# Mutating a minibinder against bacterial Sialidase B

The site on bacterial Sialidase B is built largely from loops, with charged groups of both signs and exposed backbone interspersed among hydrophobic side chains. A binder must cover the nonpolar patches while replacing the hydrogen bonds that polar groups otherwise make with water. All structures and binding effects here are computed, and none is measured.

Target sequence: MNRIVHQLDPGSENPRNSEGSFVTLADKTILFAYSRFTTSGGDFGSADIAAIYSHDAGETWSSDPQIIVRNAGGINVMSVSLVRLQDGRIALFYLVKNSGNDCRPCMRTSTDEGRSWSTPISVIPTPGYFVVNNDRVVQLKSGRLVIPAAFHRQKTVLDTSWKAVDSRSIMLAFLSDDAGATWRESRSWWALPVPSNSGLQEPGCVELTNGHLYGYCRTDTGYQWTTVSRDGGDTWSPPEPTRFISPNSPLSVKRLPPLEPGVNGHLLAVWNDKSPRFGSRVPPSSPSARTPLVSAISEDEGRTWRHHRLLENDPDSGYCYTALHMLPDACLLAYCAGSKATGSILNTLRIRRVDYRWLYGT

Starting 74-residue minibinder: MKLTKDLRYVLDSADFNEILRGQAEEIVEELLEKNGGKLSDEQIERIFYLAEEFVANPFGDYDDMYRYVERRLR

In silico complex, binder last:
């Protein structure tokens, strides 16, 4: 089974819904938190963090969003990650965007299953324009929290507006070994080693069964790029292109539940696959770069990918910023799914529920 | 002057990072105001191309990009 289960459409006072993350609560309610824009739908419009809930394993969702963080940034708050911490708290991460030299994530926690949230802690104590994409924060088996991030330089000291930010980002990570109480920058970081107008953007990572981290980055080179950490995100290998043929849009990778007890789950990837794999099912003259949306599975810890499935293929729509959440019997996907009809590829947030058998093609 | 629904869709569909897309959006808005709210589809495509062409300049700011684009749009 593969079904659209919910959609958050734009409106006149809410021109964009995007970039969210899921967490399952102790009572099995599913909380989805996302960026709810209020003045304009561009990345520099005002926004809050809103939440909706499902009480039936993601089949139906609450109709009225609850605002859980009002905009406290000079520009906005956006790009949500939710993490159930090993100590039982829920962590909420989001960017606070103030200016071209101050865009930094913060962390809040809940001890009451999302009913209330602590005051925010800055993950990065110094000014800078850092992007942490939605659904990117991970806690390793060791307990370490890892935040993959993209750092943007300023092109001048005279203009601190977002318009002075260098579009070519640098990949690094922020680490906490005390459950988010203190944070430090990784010891290594990478610029993209080939010509680019994007750099290494919107990085993510997943912990492999051998304890290494498989890192991945969006680029404008026609490919997703990869890097590996062997020390919990503190140092990273020289970046290399992957075989993910892609426009300049983010990849999402998460571990699936195991098919049987005692074996490791496989990896699921979701991205805009611009290879010829789906040929005639994707019009060649699509005006949107962010179609189709495709899933694939790695049975070998990211070395090879199989079971490619077509999730979305409308040529006038764009699909991006996929959050992935594993339930016992299905995967939830939340992604931008706006279109020419809605006035932007970025303004409509779609939730899909997909059985694991469908992902494998069975 | 604010972007129309059609122009918003074009800007958001461009294969750019979010910074460059935002810069191109601002240039479109400023040129719409200067040109009485009218830009052709061809002019919008050229704005994207010219902004991308400018991006590799490590010493140019947004005002330099705007001037670069404006001089070459016609």
């Amino acid at each position: 089974m593969n079904r659209i289960v919910h959609q958050l459409d734009p409106g006149s006072e809410n021109p964009r819904n995007s970039e969210g993350s899921f967490v399952t609560l102790a009572d099995k309610t599913i909380l989805f938190a996302y960026s709810r824009f209020t003045t304009s739908g561009g990345d520099f419009g005002s926004a809050d963090i809103a939440a909706i809930y499902s009480h039936d394993a993601g089949e139906t969702w609450s109709s009225d969003p609850q605002i859980i963080v009002r905009n406290a940034g000079g520009i906005n708050v956006m790009s949500v990650s939710l993490v159930r911490l090993q100590d039982g708290r829920i962590a909420l991460f989001y960017l606070v965007k103030n200016s071209g030299n101050d865009c930094r994530p913060c962390m809040r926690t809940s001890t009451d299953e999302g009913r209330s949230w602590s005051t925010p802690i800055s993950v990065i104590p110094t000014p800078g324009y850092f992007v942490v994409n939605n659904d990117r924060v991970v806690q390793l088996k060791s307990g370490r929290l890892v935040i993959p991030a993209a750092f943007h330089r300023q092109k001048t000291v005279l203009d601190t507006s977002w318009k002075a930010v260098d579009s070519r980002s640098i990949m690094l990570a922020f680490l906490s070994d005390d459950a988010g109480a203190t944070w430090r920058e990784s010891r290594s970081w990478w610029a993209l080693p080939v010509p680019s107008n994007s750099g290494l953007q919107e990085p993510g990572c997943v912990e492999l069964t051998n304890g290494h981290l498989y890192g991945y980055c969006r680029t404008d080179t026609g490919y997703q790029w990869t890097t590996v950490s062997r020390d919990g995100g503190d140092t990273w290998s020289p970046p290399e292109p992957t075989r993910f043929i892609s426009p300049n849009s983010p990849l999402s990778v998460k571990r699936l539940p195991p098919l049987e007890p005692g074996v490791n789950g496989h990896l699921l990837a979701v991205w805009n696959d611009k290879s010829p794999r789906f040929g005639s099912r994707v019009p060649p003259s699509s005006p949107s770069a962010r179609t189709p949306l495709v899933s694939a599975i790695s049975e070998d810890e990211g070395r090879t990918w199989r079971h490619h499935r077509l999730l979305e293929n409308d040529p006038d729509s764009g699909y991006c910023y996929t959050a992935l959440h594993m339930l016992p019997d299905a995967c939830l996907l939340a992604y931008c799914a706006g279109s020419k009809a809605t006035g932007s590829i970025l303004n409509t947030l779609r939730i899909r529920r997909v059985d694991y058998r469908w992902l494998y093609g069975t | 002057m604010k972007l129309t629904k059609d122009l918003r869709y074009v800007l958001d569909s461009a294969d750019f990072n979010e910074i460059l897309r935002g810069q191109a959006e601002e240039i479109v808005e400023e040129l719409l105001e200067k040109n009485g709210g009218k830009l052709s589809d061809e002019q919008i495509e050229r704005i994207f191309y010219l902004a991308e062409e400018f991006v590799a300049n490590p010493f140019g700011d947004y005002d330099d990009m705007y001037r670069y684009v404006e001089r070459r749009l016609r």

Each candidate is made from the running best, initially the starting design, and compared with it. Target residues are marked as such; all others are the binder's.

## K5N + D12Y + N17L

In helix 1, K5 hydrogen-bonds to the backbone of target A341, and D12 to target S344. Loop residue N17 bonds to the backbone of target S167 and N197. The candidate is predicted to bind worse. No reliable binding pose emerges, perhaps partly because leucine's side chain cannot hydrogen-bond.

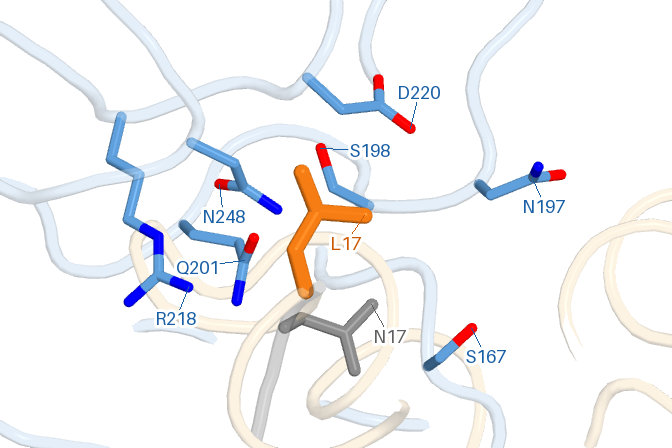
N17L overlaid on the earlier pose near target S167, N197 and Q201, with the old side chain gray, the new one orange and target residues blue. The close-ups each come from a single predicted structure, whose polar contacts are dashed; a bond that most other predictions lack is treated as absent in the text.

## N17L + E18Y + G60D

N17 bonds to target backbone, E18 in helix 2 hydrogen-bonds to target Q201, and loop residue G60 grazes target K155. Together the mutations are predicted to diminish binding. The binder's placement becomes uncertain, possibly because neighbouring polar contacts are disturbed at once.

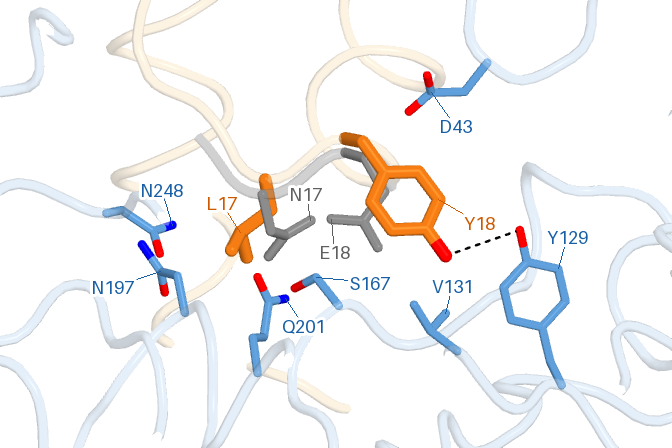
E18Y + N17L near target D43, Y129, S167 and Q201.

## Y9Q + F16E + N17T

Y9 in helix 1 nestles among target D316, K340 and I345, while the F16 backbone bonds to target R218, next to N17's contacts. This set is predicted to be damaging. Its contacts cannot be assigned, but glutamine plausibly fills less space than the tyrosine ring.

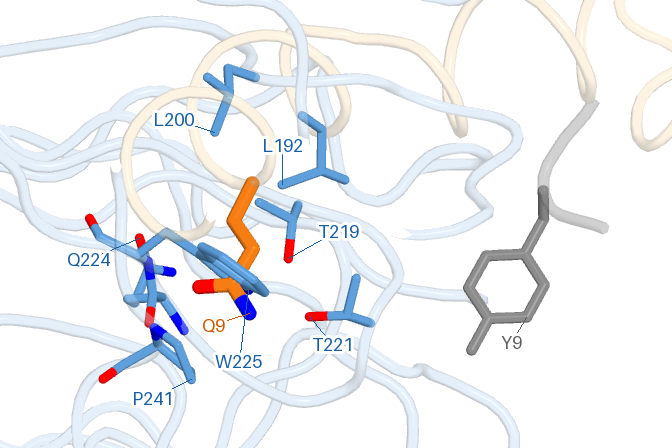
Y9Q superimposed on the earlier pose, with target L200, T219 and W225.

## R8M + E18F + G60A

R8 in helix 1 and G60 only skim the target, whereas E18 lies against target D43 and bonds to target Q201. The model predicts worse binding and gives no dependable pose. Removing a charge near target E202 may not repay the loss of a hydrogen-bonding group.

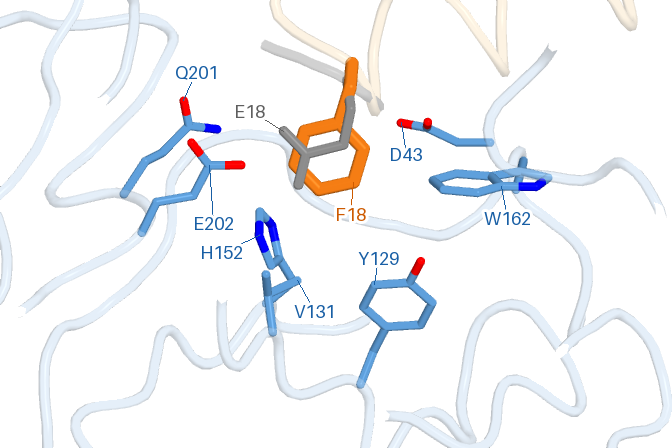
E18F among target D43, Y129, Q201 and E202.

## D12Y + F16R + D61E

D12 rests against target S344 and L346, F16 bonds through its backbone to target R218, and loop residue D61 brushes target T156. Binding is predicted to diminish. The complex is poorly defined, so repulsion between R16 and target R218 is only a possibility.

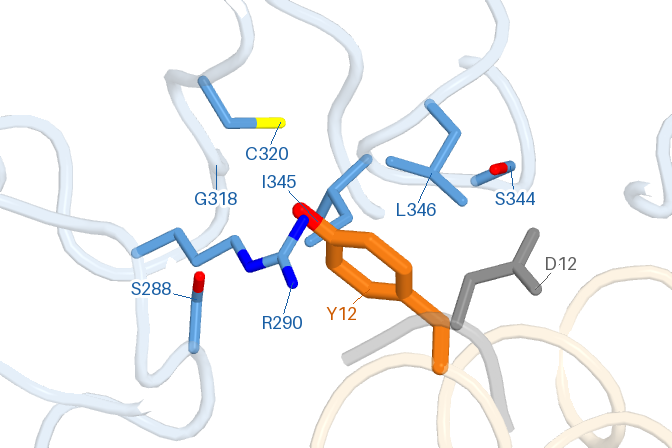
D12Y laid onto the earlier pose beside target R290, S344 and L346.

## R8E + N17D + E26Q

R8 is peripheral, N17 bonds to target backbone, and E26 in helix 2 forms a salt bridge with target K163. The combination is predicted to be damaging. No trustworthy pose results, but chemistry suggests two costs: aspartate cannot donate hydrogen bonds as asparagine does, and glutamine cannot form a salt bridge.

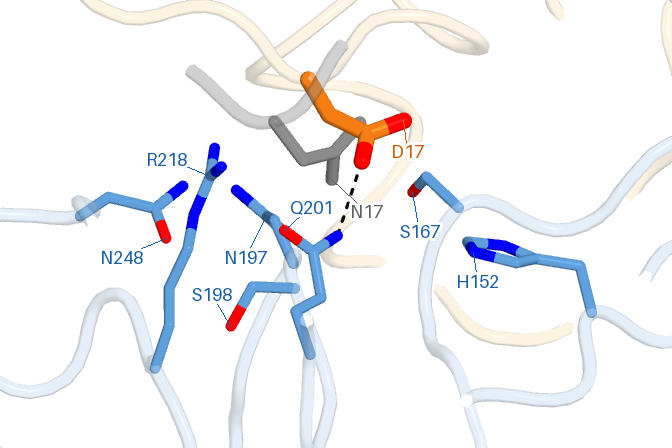
N17D near target S167, N197 and Q201.

## D12A + D15Y + A56R

D12 bonds to target S344, loop residue D15 bonds to the backbone of target N248, and A56 in helix 3 just reaches target N197. This candidate is predicted to bind worse. Its position is unresolved, and the removal of both aspartates' hydrogen bonds may contribute.

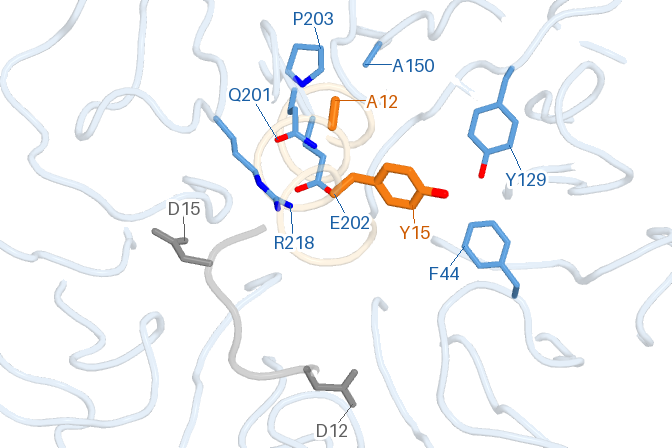
D15Y + D12A overlaid on the earlier pose, with target F44, Q201 and R218.

## E18N + I19H + G60D

E18 bonds to target Q201, I19 in helix 2 sits against target Y129 and V165, and G60 makes marginal contact. The mutations are predicted to diminish binding. The model settles on no clear pose; histidine may be too polar for isoleucine's patch.

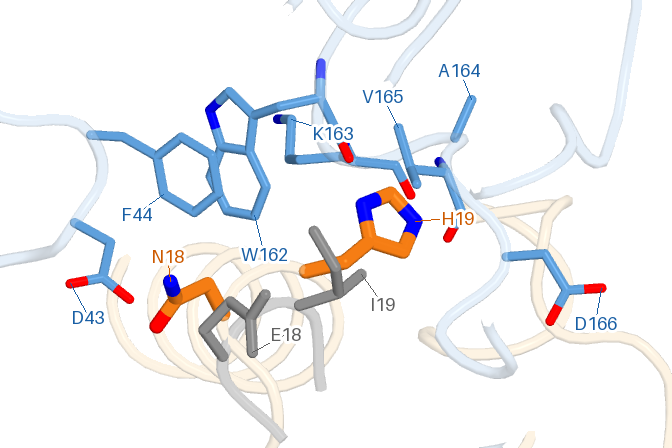
I19H + E18N placed on the earlier pose near target F44, W162 and V165.

## D15R + E52R + N57Y

D15 lies against target P247, N248 and A289. In helix 3, E52 skims target N197 and the N57 backbone bonds to target K155. Worse binding is predicted, so the starting design remains the running best. The new contacts are unknown, though R15 might be repelled by target R218.

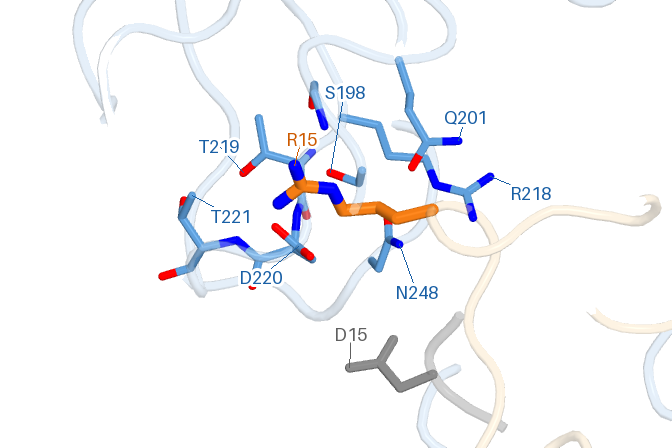
D15R superimposed on the earlier pose near target R218, D220 and N248.

## R8W + D12W + Y62W

R8 grazes target G42, G343 and S344, D12 bonds to target S344, and Y62 in helix 4 leans on target K163. The candidate is predicted to bind far better and becomes the running best.

W12 gives up the hydrogen bond but spans target G42, D43, S344 and L346. W8 hardly meets the target, and W62 stays against target K163. Elsewhere, N17 gains a bond to target Q201 and I19 reaches target H152, while D15 and N17 lose some packing. The broad surface of W12 may help, but its contribution is not isolated.

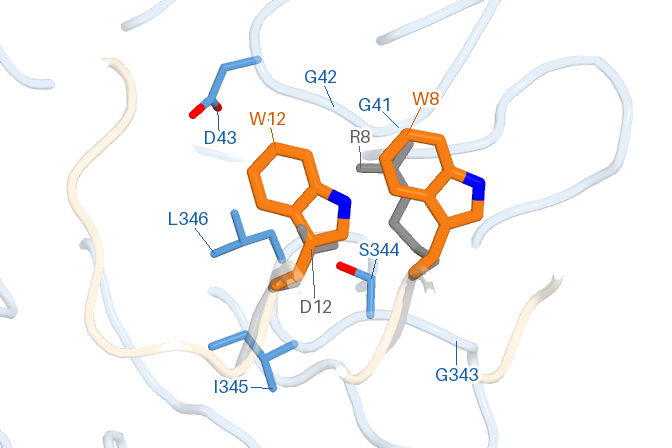
D12W + R8W beside target G42, D43, S344 and L346.

## N17W + E26D + N57D

In the new running best, N17 bonds to target S167 and Q201, E26 bonds to the backbone of target W162 and K163, and N57 brushes target N197. These mutations are predicted to be severely damaging. No convincing pose remains. Tryptophan may crowd a polar niche, and D26 may be too short to reach its partners.

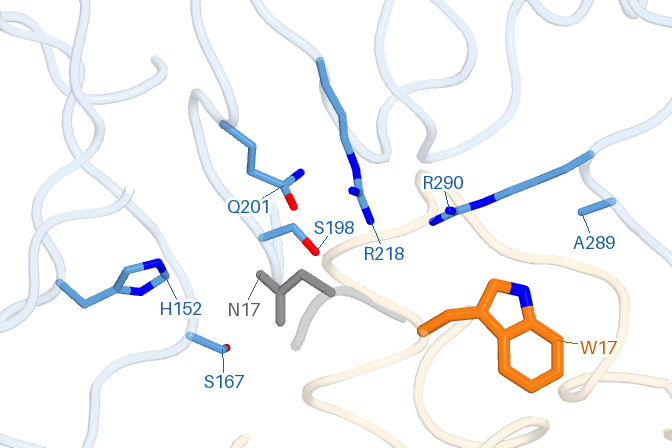
N17W overlaid on the earlier pose among target H152, S167 and Q201.

## D15E + E25Y + G60R

D15 bonds to the backbone of target N248, while E25 in helix 2 and G60 lightly touch target F44 and N197, respectively. Binding is predicted to diminish sharply, and the running best is unchanged.

E15 now bonds to target N248 through its own backbone, and neither Y25 nor R60 holds a lasting contact. Y9 also loses its bond to target D316, suggesting that the disturbance spreads to helix 1.

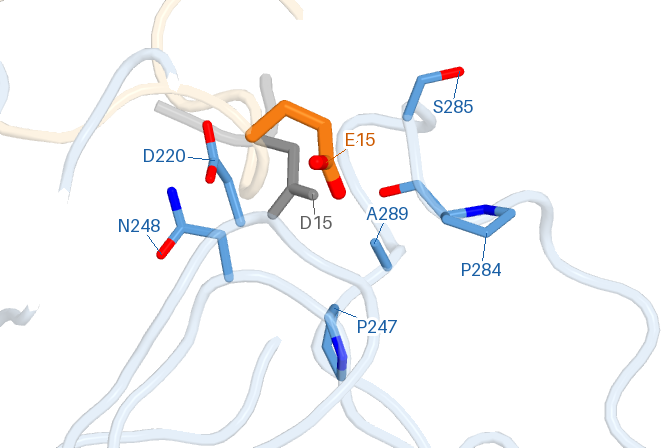
D15E near target P247, N248 and A289.

## P58F + W62Y + D63E

Loop residue P58 rests on target P195 and S196. In helix 4, W62 contacts target K163 and D63 forms a salt bridge with target K155. The set is predicted to boost binding greatly and is carried forward.

The F58 backbone bonds to target N197, and F59 takes over the contact with target P195 and S196. Y62 still meets target K163, while E63 has no stable partner on the target. Replacing proline frees a backbone NH and may let the loop settle better, although the other mutations could contribute.

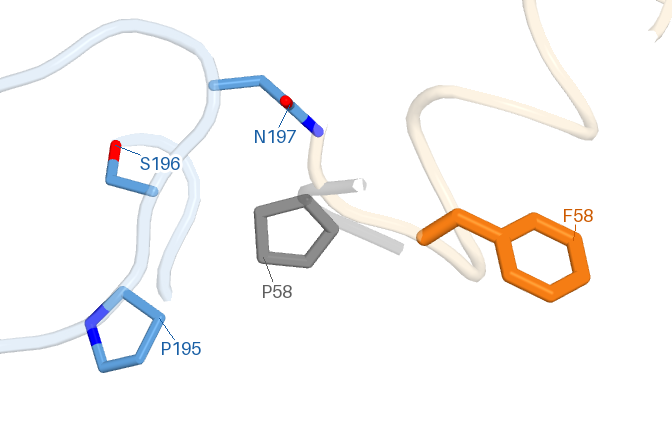
P58F beside target P195, S196 and N197.

## W8R + W12D + F58Y

W8 skims target G343, W12 covers target G42, D43, S344 and L346, and the F58 backbone bonds to target N197. The mutations are predicted to be advantageous, giving a new running best.

R8 remains peripheral, D12 recovers its bond to target S344, and Y58 keeps the backbone bond. Y9 gains packing against target S344. Tryptophan thus appears dispensable here, though the contacts do not clearly explain the gain.

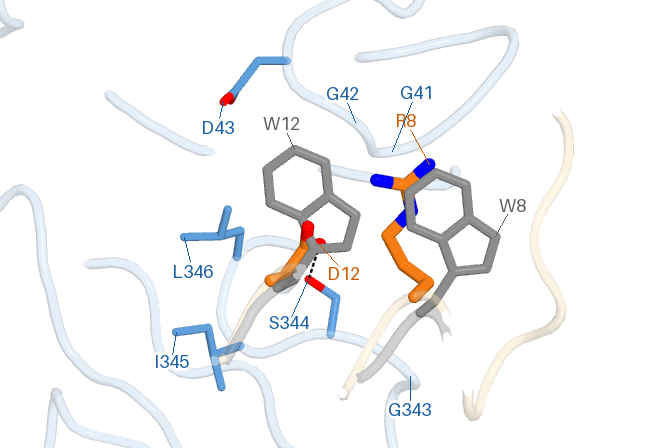
W12D + W8R near target G42, G343, S344 and L346.

## The resulting design: P58Y + D63E

The last candidate is the overall best. Positions 8, 12 and 62 have reverted, leaving only P58Y + D63E, yet it is predicted to bind far better than the start, with a confidently modelled interface.

Final sequence: MKLTKDLRYVLDSADFNEILRGQAEEIVEELLEKNGGKLSDEQIERIFYLAEEFVANYFGDYEDMYRYVERRLR

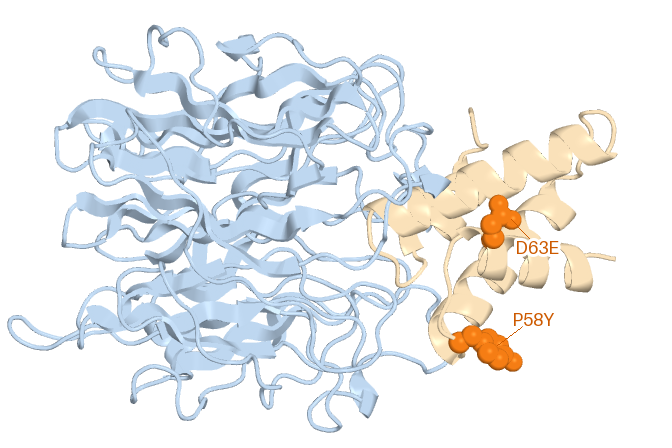
The final complex, with the target pale blue, the binder pale orange and the side chains of P58Y + D63E as orange spheres.

## What the predictions favor

Because mutations come in groups, preferences at single positions are inferences. The predictions favor a compact, polar centre: D15 at target N248, N17 at target S167 and Q201, and an acidic E18 paired with target K97. Around it, aromatic Y9 packs between target loops, and hydrophobic I19 meets target Y129, W162 and V165. Helix 2 adds hydrogen bonds from Q23 and E26 to target backbone, with salt bridges from R21 to target D43 and from E30 to target K163.

Near target N197, the favored loop has an aromatic residue in place of proline at position 58. The backbones of V55, Y58 and G60 supply hydrogen bonds, and F59 supplies packing. Position 12 accommodates aspartate or tryptophan, and position 62 tyrosine or tryptophan.

The predictions argue against enlarging D15 or replacing N17, E18 or G60, since every candidate that does so is predicted to bind worse.